User: Which surface does this nanobody cover on its target, a type II toxin-antitoxin HicB family antitoxin from Eubacteriales?

Target: MTQQYCARLIPENDGRWTVEVPALPGCVTWGNTREEALERIKEAVELYLEVLKEEGKPIPADKSIFTKIEVAI

Starting nanobody: QVQLQESGGGLVQPGGSLRLSCAASGTIYRAGAMGWYRQAPGKERELVASILAGKLKNYAESVEGRFTISRDNVKNTLYLQMNSLKPEDTAMYYCRDFLHDSWGQGTQVTVSS

Predicted structure:
């Protein structure tokens, strides 16, 4: 069984990529490339959820969808 | 809310070792990420090492193989073991908890002969 989580990628000024999963507070890692960051955040989520299971905590679902909107500023 | 306090900095000769500690007041979220940053004079603060869920470790290339990050959940403390220190490691070192976006006050590490 698999679950999907939205990942937020943030390019850094030094060329590294920060990545986080907003549905899992504090689940943050980074990589030297976009692809490495995505690989690392998958491993990060698996470990994060393992800790939640060990503590008897519920596994959060992520039903969110991210989309971009245009606004006048 | 978590408060973080760093310790273990000091003056050391090149090739030496130091162990930094970051004591947390309040509950550290075991699943979350914490990290160490450093800032040398005239430079931007840079991420040096991070650890997620107490297991997934990540290091800046400049320190990989010399520094080790670890976390003791019982003592509520984050560590940075720094071996084979070089003058370019001289900086103020800061602890960060990513969940609360909390920072410590910093501890100075100076590496000079």
């Amino acid at each position: 069984m698999t679950q999907q989580y939205c990942a937020r990628l943030i390019p850094e000024n030094d060329g590294r990529w920060t990545v986080e999963v907003p549905a899992l507070p504090g689940c943050v890692t980074w990589g030297n490339t976009r692809e490495e960051a995505l690989e690392r955040i998958k491993e990060a989520v698996e470990l994060y959820l393992e800790v939640l299971k060990e503590e008897g905590k519920p596994i959060p679902a992520d039903k969110s969808i991210f989309t971009k909107i245009e606004v006048a500023i | 809310q978590v408060q973080l306090q760093e310790s273990g900095g000091g003056l050391v000769q090149p090739g030496g070792s130091l162990r930094l500690s970051c004591a947390a007041s309040g509950t550290i979220y075991r699943a979350g990420a914490m990290g160490w940053y450093r800032q040398a004079p005239g430079k931007e603060r840079e991420l040096v090492a991070s650890i997620l869920a107490g297991k997934l470790k990540n290091y800046a290339e400049s320190v990989e193989g010399r520094f080790t990050i670890s976390r003791d959940n019982v003592k509520n403390t984050l560590y940075l073991q720094m071996n084979s220190l070089k003058p370019e490691d001289t900086a103020m070192y800061y602890c960060r908890d990513f969940l609360h976006d909390s920072w410590g006050q910093g501890t100075q590490v100076t590496v000079s002969s």

Model: It covers a helix face, a neighbouring strand and the loop leading into that strand. These structures and outcomes are computed predictions, with no binding measurements behind them. Numbering runs sequentially along each chain, without an antibody scheme. Each variant is compared with the reference, the best design so far.

User: Does the A31V plus L56F variant improve binding?

Model: No, a large regression is predicted. In the starting binder, CDR1 Ala31 rests against target Tyr48 and Val51, and CDR2 Leu56 against target Glu43 and Ala44. The variant cannot be placed reliably on the target. Extra bulk may crowd the helix, but neither swap can be blamed alone.

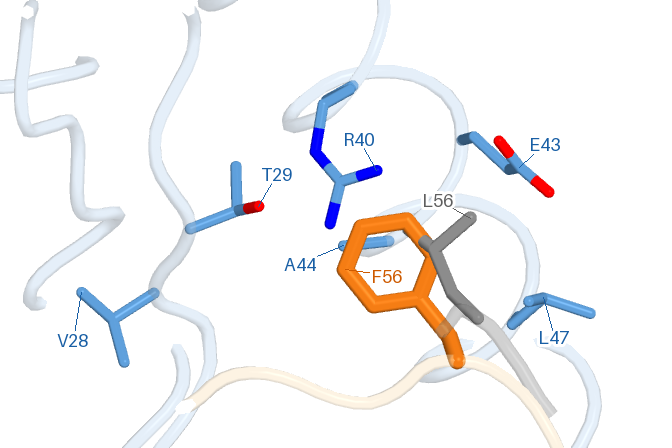
L56F near target Arg40, Glu43 and Ala44, with the old side chain gray, the new one orange and target residues blue. Dashes in these pictures mark polar contacts in a single prediction; the discussion ignores those that don't recur across predictions.

User: Does L56Q disrupt association with the target?

Model: No, it is predicted to promote association. Glutamine keeps leucine's contacts with target Glu43 and Ala44, reaches Arg40, and hydrogen-bonds to Thr29, Glu43 and the Arg40 backbone. Its amide probably suits this polar patch better than a hydrocarbon tip. This variant becomes the reference.

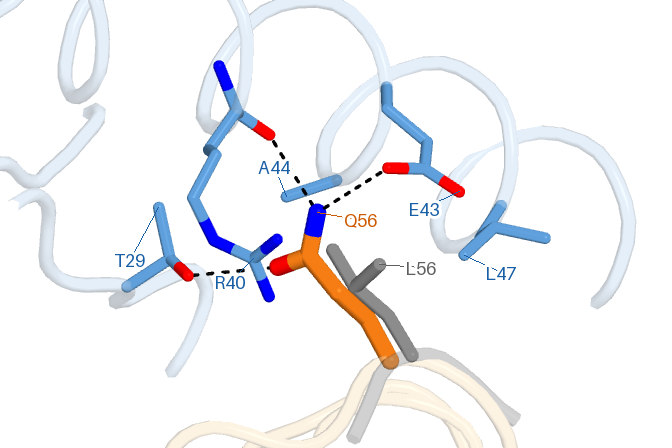
L56Q beside target Thr29, Arg40, Glu43 and Ala44.

User: Is binding worse or better with N58D?

Model: Worse, as modelled. CDR2 Asn58 hydrogen-bonds to target Thr29 and Arg40. Aspartate trades those bonds for a salt bridge to target Arg16, while staying against Trp30. Binder Tyr29 also loses target Tyr48, and binder Gln56 stops packing against Glu43. The new charge pair apparently fails to cover these losses.

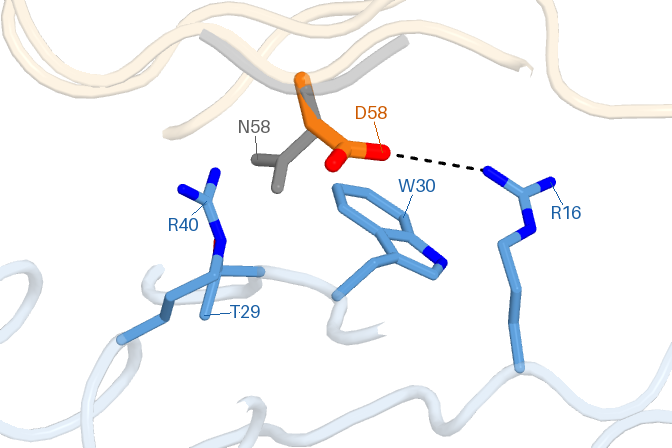
N58D among target Arg16, Thr29, Trp30 and Arg40.

User: Evaluate the effect of F98P on affinity.

Model: Predicted affinity decreases. CDR3 Phe98 lies against Val28 and Trp30 on the target strand, whereas proline makes no lasting contact. Its small ring probably cannot reach across that hydrophobic patch.

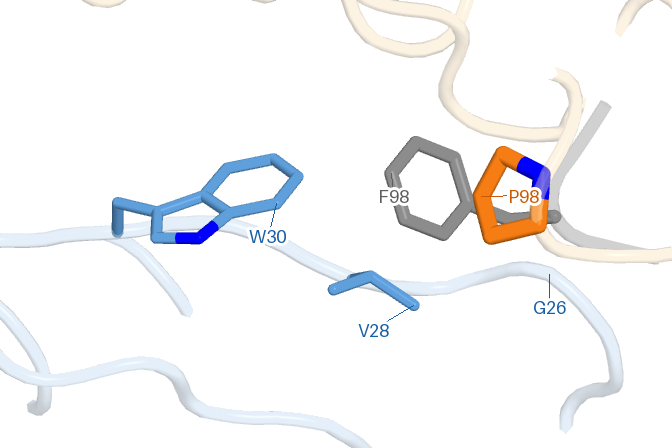
F98P facing target Val28 and Trp30.

User: How's binding affected by F98K?

Model: Very negatively, in the prediction. Lysine still touches target Val28 but loses Trp30, as does binder Ser50. A flexible, charged chain seems a poor substitute for a broad aromatic face here.

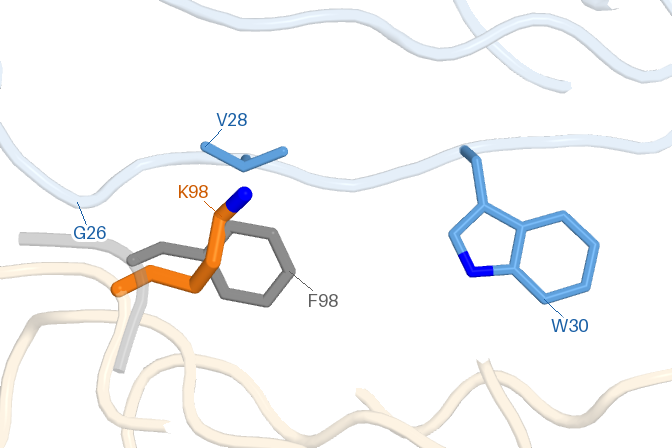
F98K beside target Val28 and Trp30.

User: Does Y29I make this a weaker binder?

Model: Yes, it is expected to be much weaker. CDR1 Tyr29 leans on target Tyr48 in the reference. With isoleucine there is no dependable arrangement of the complex, so contacts cannot explain the drop.

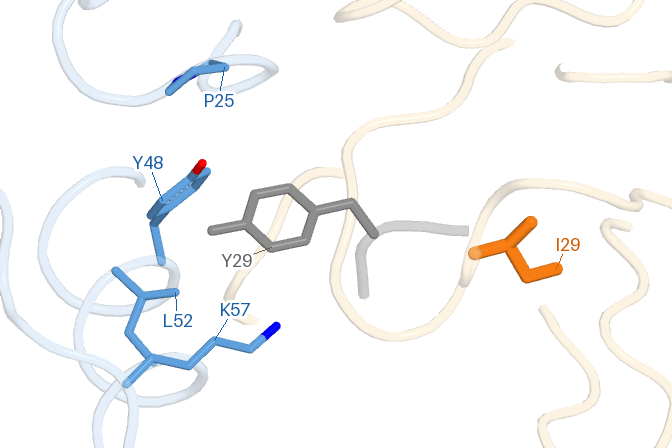
Y29I laid onto the reference pose, near target Pro25, Tyr48 and Leu52.

User: Does combining N58D with L99A represent an improvement?

Model: Yes, a predicted improvement. Asp58 again exchanges its hydrogen bonds for the salt bridge to target Arg16. In CDR3, Leu99 touches target Pro25 and Gly26, while alanine touches only Pro25. Binder Tyr29 shifts from target Tyr48 to Pro25, binder Lys55 loses its salt bridge to Glu50, and binder Gln56 its packing against Glu43.

Since N58D alone fares worse, L99A makes the difference, at least alongside Asp58. A smaller residue may sit more easily against the target loop, though the contacts show no obvious gain. Both swaps join L56Q in the reference.

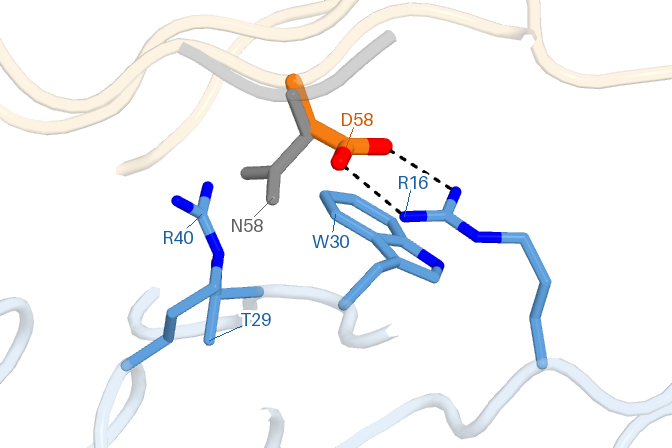
N58D in the paired variant, with target Arg16, Trp30 and Arg40.

User: Do G32Y and L52M together disrupt association?

Model: Yes, modelled association is severely disrupted. CDR1 Gly32 only grazes target Pro25, Gly26 and Tyr48, while tyrosine presses on Pro25. In CDR2, methionine keeps leucine's contacts with target Cys27 and Ala44 and adds Tyr48. Binder Tyr29 moves from target Pro25 to target Leu52 and Glu55, while binder Gln56 and Asp58 lose packing against Arg40 and Trp30, respectively. The added bulk may displace the binder, though either swap could be responsible.

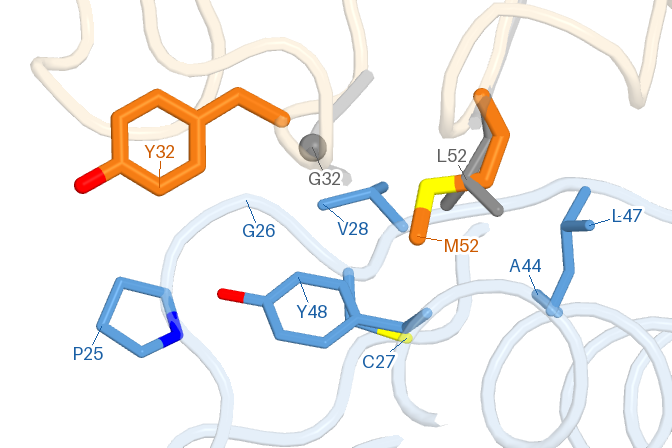
G32Y and L52M around target Pro25, Cys27, Ala44 and Tyr48.

User: Is binding worse or better with R30L plus F98R?

Model: Far worse, by prediction. CDR1 Arg30 touches target Val51 and forms salt bridges with Glu54 and Glu55, whereas leucine merely rests against Glu55. Binder Arg98 contacts target Gly26 and Val28 but gives up Trp30. Losing the charge pairs and losing the aromatic contact could both matter.

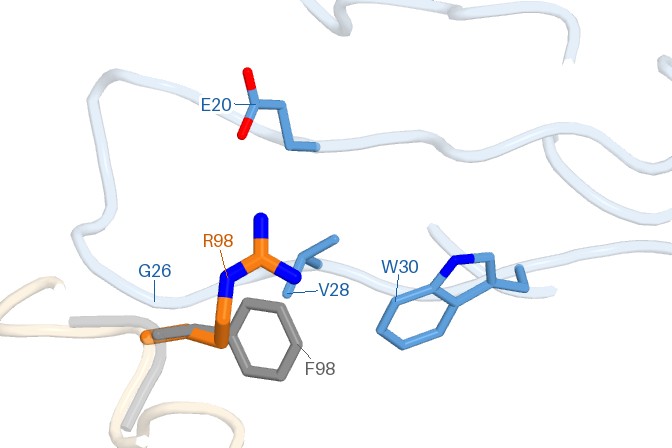
F98R near target Glu20, Gly26, Val28 and Trp30.

User: Evaluate the effect of S50G with A99R on affinity.

Model: Computed affinity decreases sharply. CDR2 Ser50 sits against target Trp30, which glycine hardly reaches. Binder Arg99 keeps alanine's contact with target Pro25 and adds hydrogen bonds to its backbone and to Tyr48. CDR1 contacts rearrange, and binder Leu52 and Lys55 lose target Cys27 and Leu47, respectively. New hydrogen bonds evidently need not mean a better overall fit.

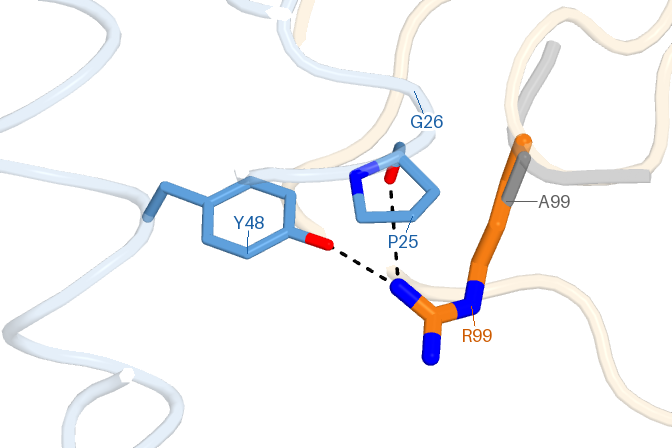
A99R beside target Pro25, Gly26 and Tyr48.

User: How's binding affected by A31I plus A53I?

Model: Negatively, by a large predicted margin. Binder Ile31 adds target Leu52 to alanine's partners, Tyr48 and Val51. CDR2 Ile53 keeps target Leu47 and adds Tyr48. However, binder Leu52 loses target Cys27, and binder Gln56 no longer packs against Arg40. Together, the branched side chains may prop the binder away from its other contacts.

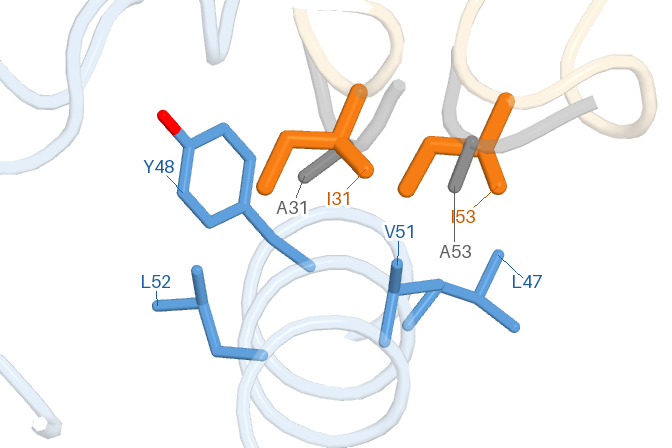
A31I and A53I against target Leu47, Tyr48, Val51 and Leu52.

User: Do S50W and A99I make this a weaker binder?

Model: Yes, far weaker in the model. The larger residues keep the same target partners, Trp30 and Pro25, respectively. Binder Leu52 loses target Cys27, binder Asp58 loses Trp30, and binder Tyr29 leaves Pro25 for target Lys57. Crowding at either site is a plausible cause.

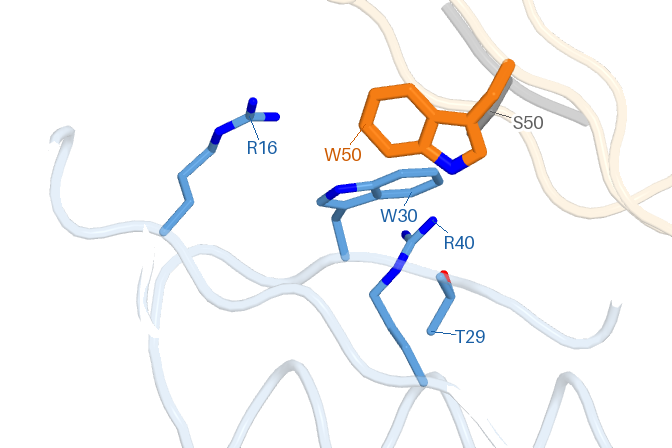
S50W near target Arg16, Thr29 and Trp30.

User: Does the F98L variant improve binding?

Model: No, the prediction is a large regression. Phenylalanine spans target Val28 and Trp30, while the leucine variant has no trustworthy placement to inspect. This suggests that hydrophobicity alone is insufficient, and that the ring's shape matters.

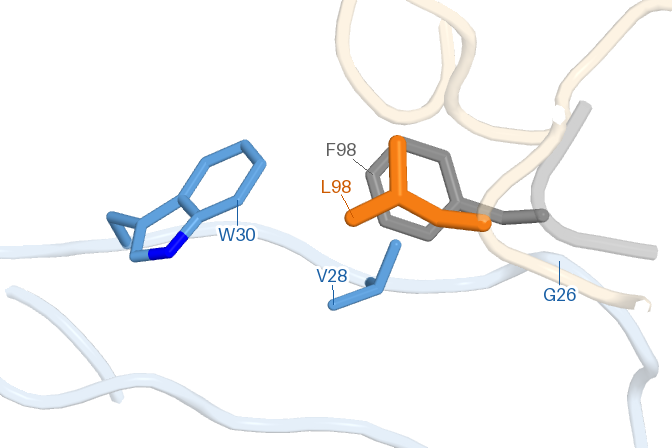
F98L with target Gly26, Val28 and Trp30.

User: Does A33G disrupt association?

Model: Yes, predicted association suffers. CDR1 residue 33 keeps its backbone-to-backbone hydrogen bond with target Gly26, and binder Phe98 gains contact with that glycine. The contacts don't explain the decline, although a more flexible backbone could be costlier to hold in place.

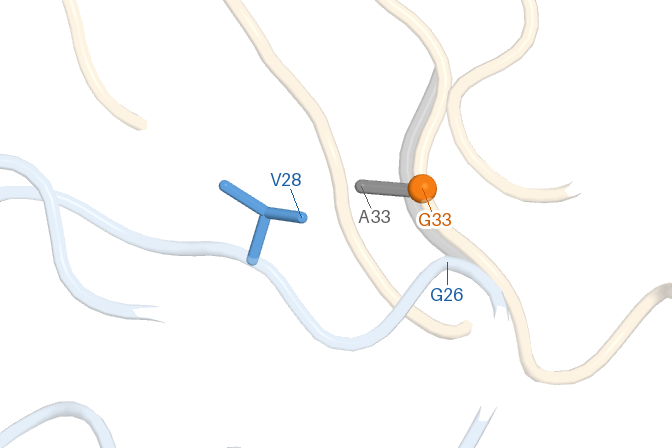
A33G beside target Gly26 and Val28.

User: Is binding worse or better with Y29S?

Model: Better, according to the prediction. Binder Tyr29 touches target Pro25 in the reference, while serine has no persistent partner, so no new contact accounts for the gain. Tyrosine's shifting partners hint that it is no anchor. A small polar residue may suit this spot better than tyrosine or isoleucine, though Y29I belongs to an earlier reference. Y29S is carried forward.

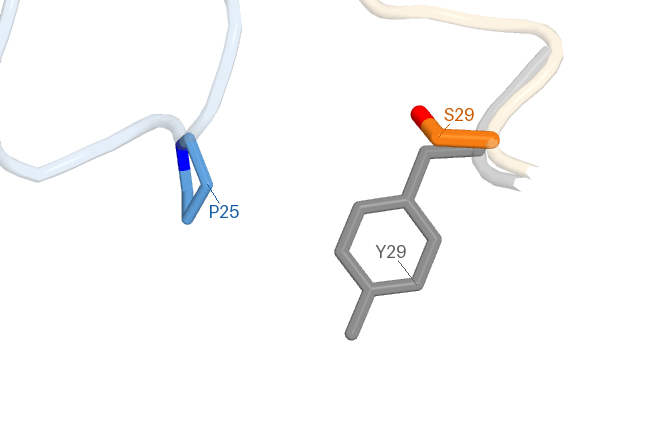
Y29S near target Pro25.

User: Evaluate the effect of A31S with F98Y on affinity.

Model: Expected affinity decreases. Binder Ser31 keeps alanine's contacts with target Tyr48 and Val51 and adds a hydrogen bond to the Tyr48 backbone. Binder Tyr98 retains target Val28 and Trp30 and adds Gly26. Stripping water from the new hydroxyls may cost more than these contacts return, but the two effects cannot be separated.

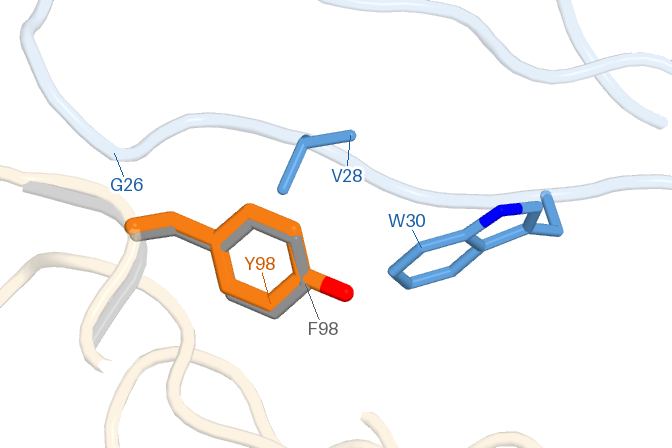
F98Y against target Gly26, Val28 and Trp30.

User: Which design comes out best?

Model: The one carrying Y29S, L56Q, N58D and L99A. It is predicted to bind far better than the start, with a confidently modelled interface.

Final nanobody: QVQLQESGGGLVQPGGSLRLSCAASGTISRAGAMGWYRQAPGKERELVASILAGKQKDYAESVEGRFTISRDNVKNTLYLQMNSLKPEDTAMYYCRDFAHDSWGQGTQVTVSS

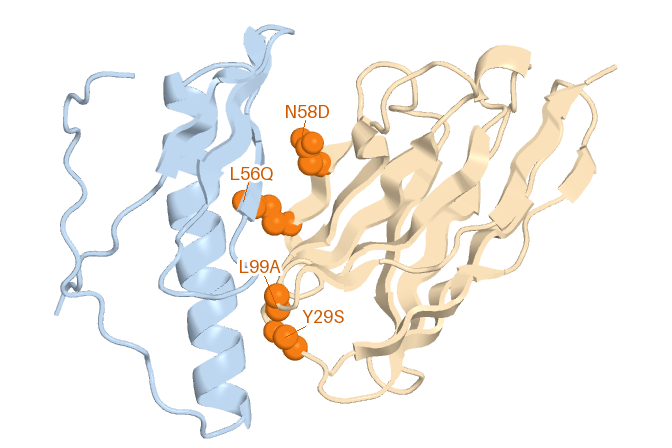
The final complex, with the target pale blue, the binder pale orange and the side chains of Y29S, L56Q, N58D and L99A as orange spheres.

User: What does this target want from a binder?

Model: Along the target's strand and loop, the predictions favor binder Phe98 over Val28 and Trp30, binder Ser50 beside Trp30, and binder Ala33 bonded to the Gly26 backbone. Toward the helix, they favor binder Leu52 against Cys27 and Ala44, the amide of binder Gln56 among Thr29, Arg40 and Glu43, and positively charged binder Arg30 opposite Glu54 and Glu55.

Elsewhere in the binder they favor small side chains: Ser29, Ala31, Ala53 and Ala99. Asp58, paired with target Arg16, comes out ahead only alongside Ala99. They disfavor replacing Phe98, putting glycine at 33 or isoleucine at 29, and adding bulk where the surfaces already meet, although the evidence at binder positions 30, 31, 32, 50, 52 and 53 comes only from paired swaps.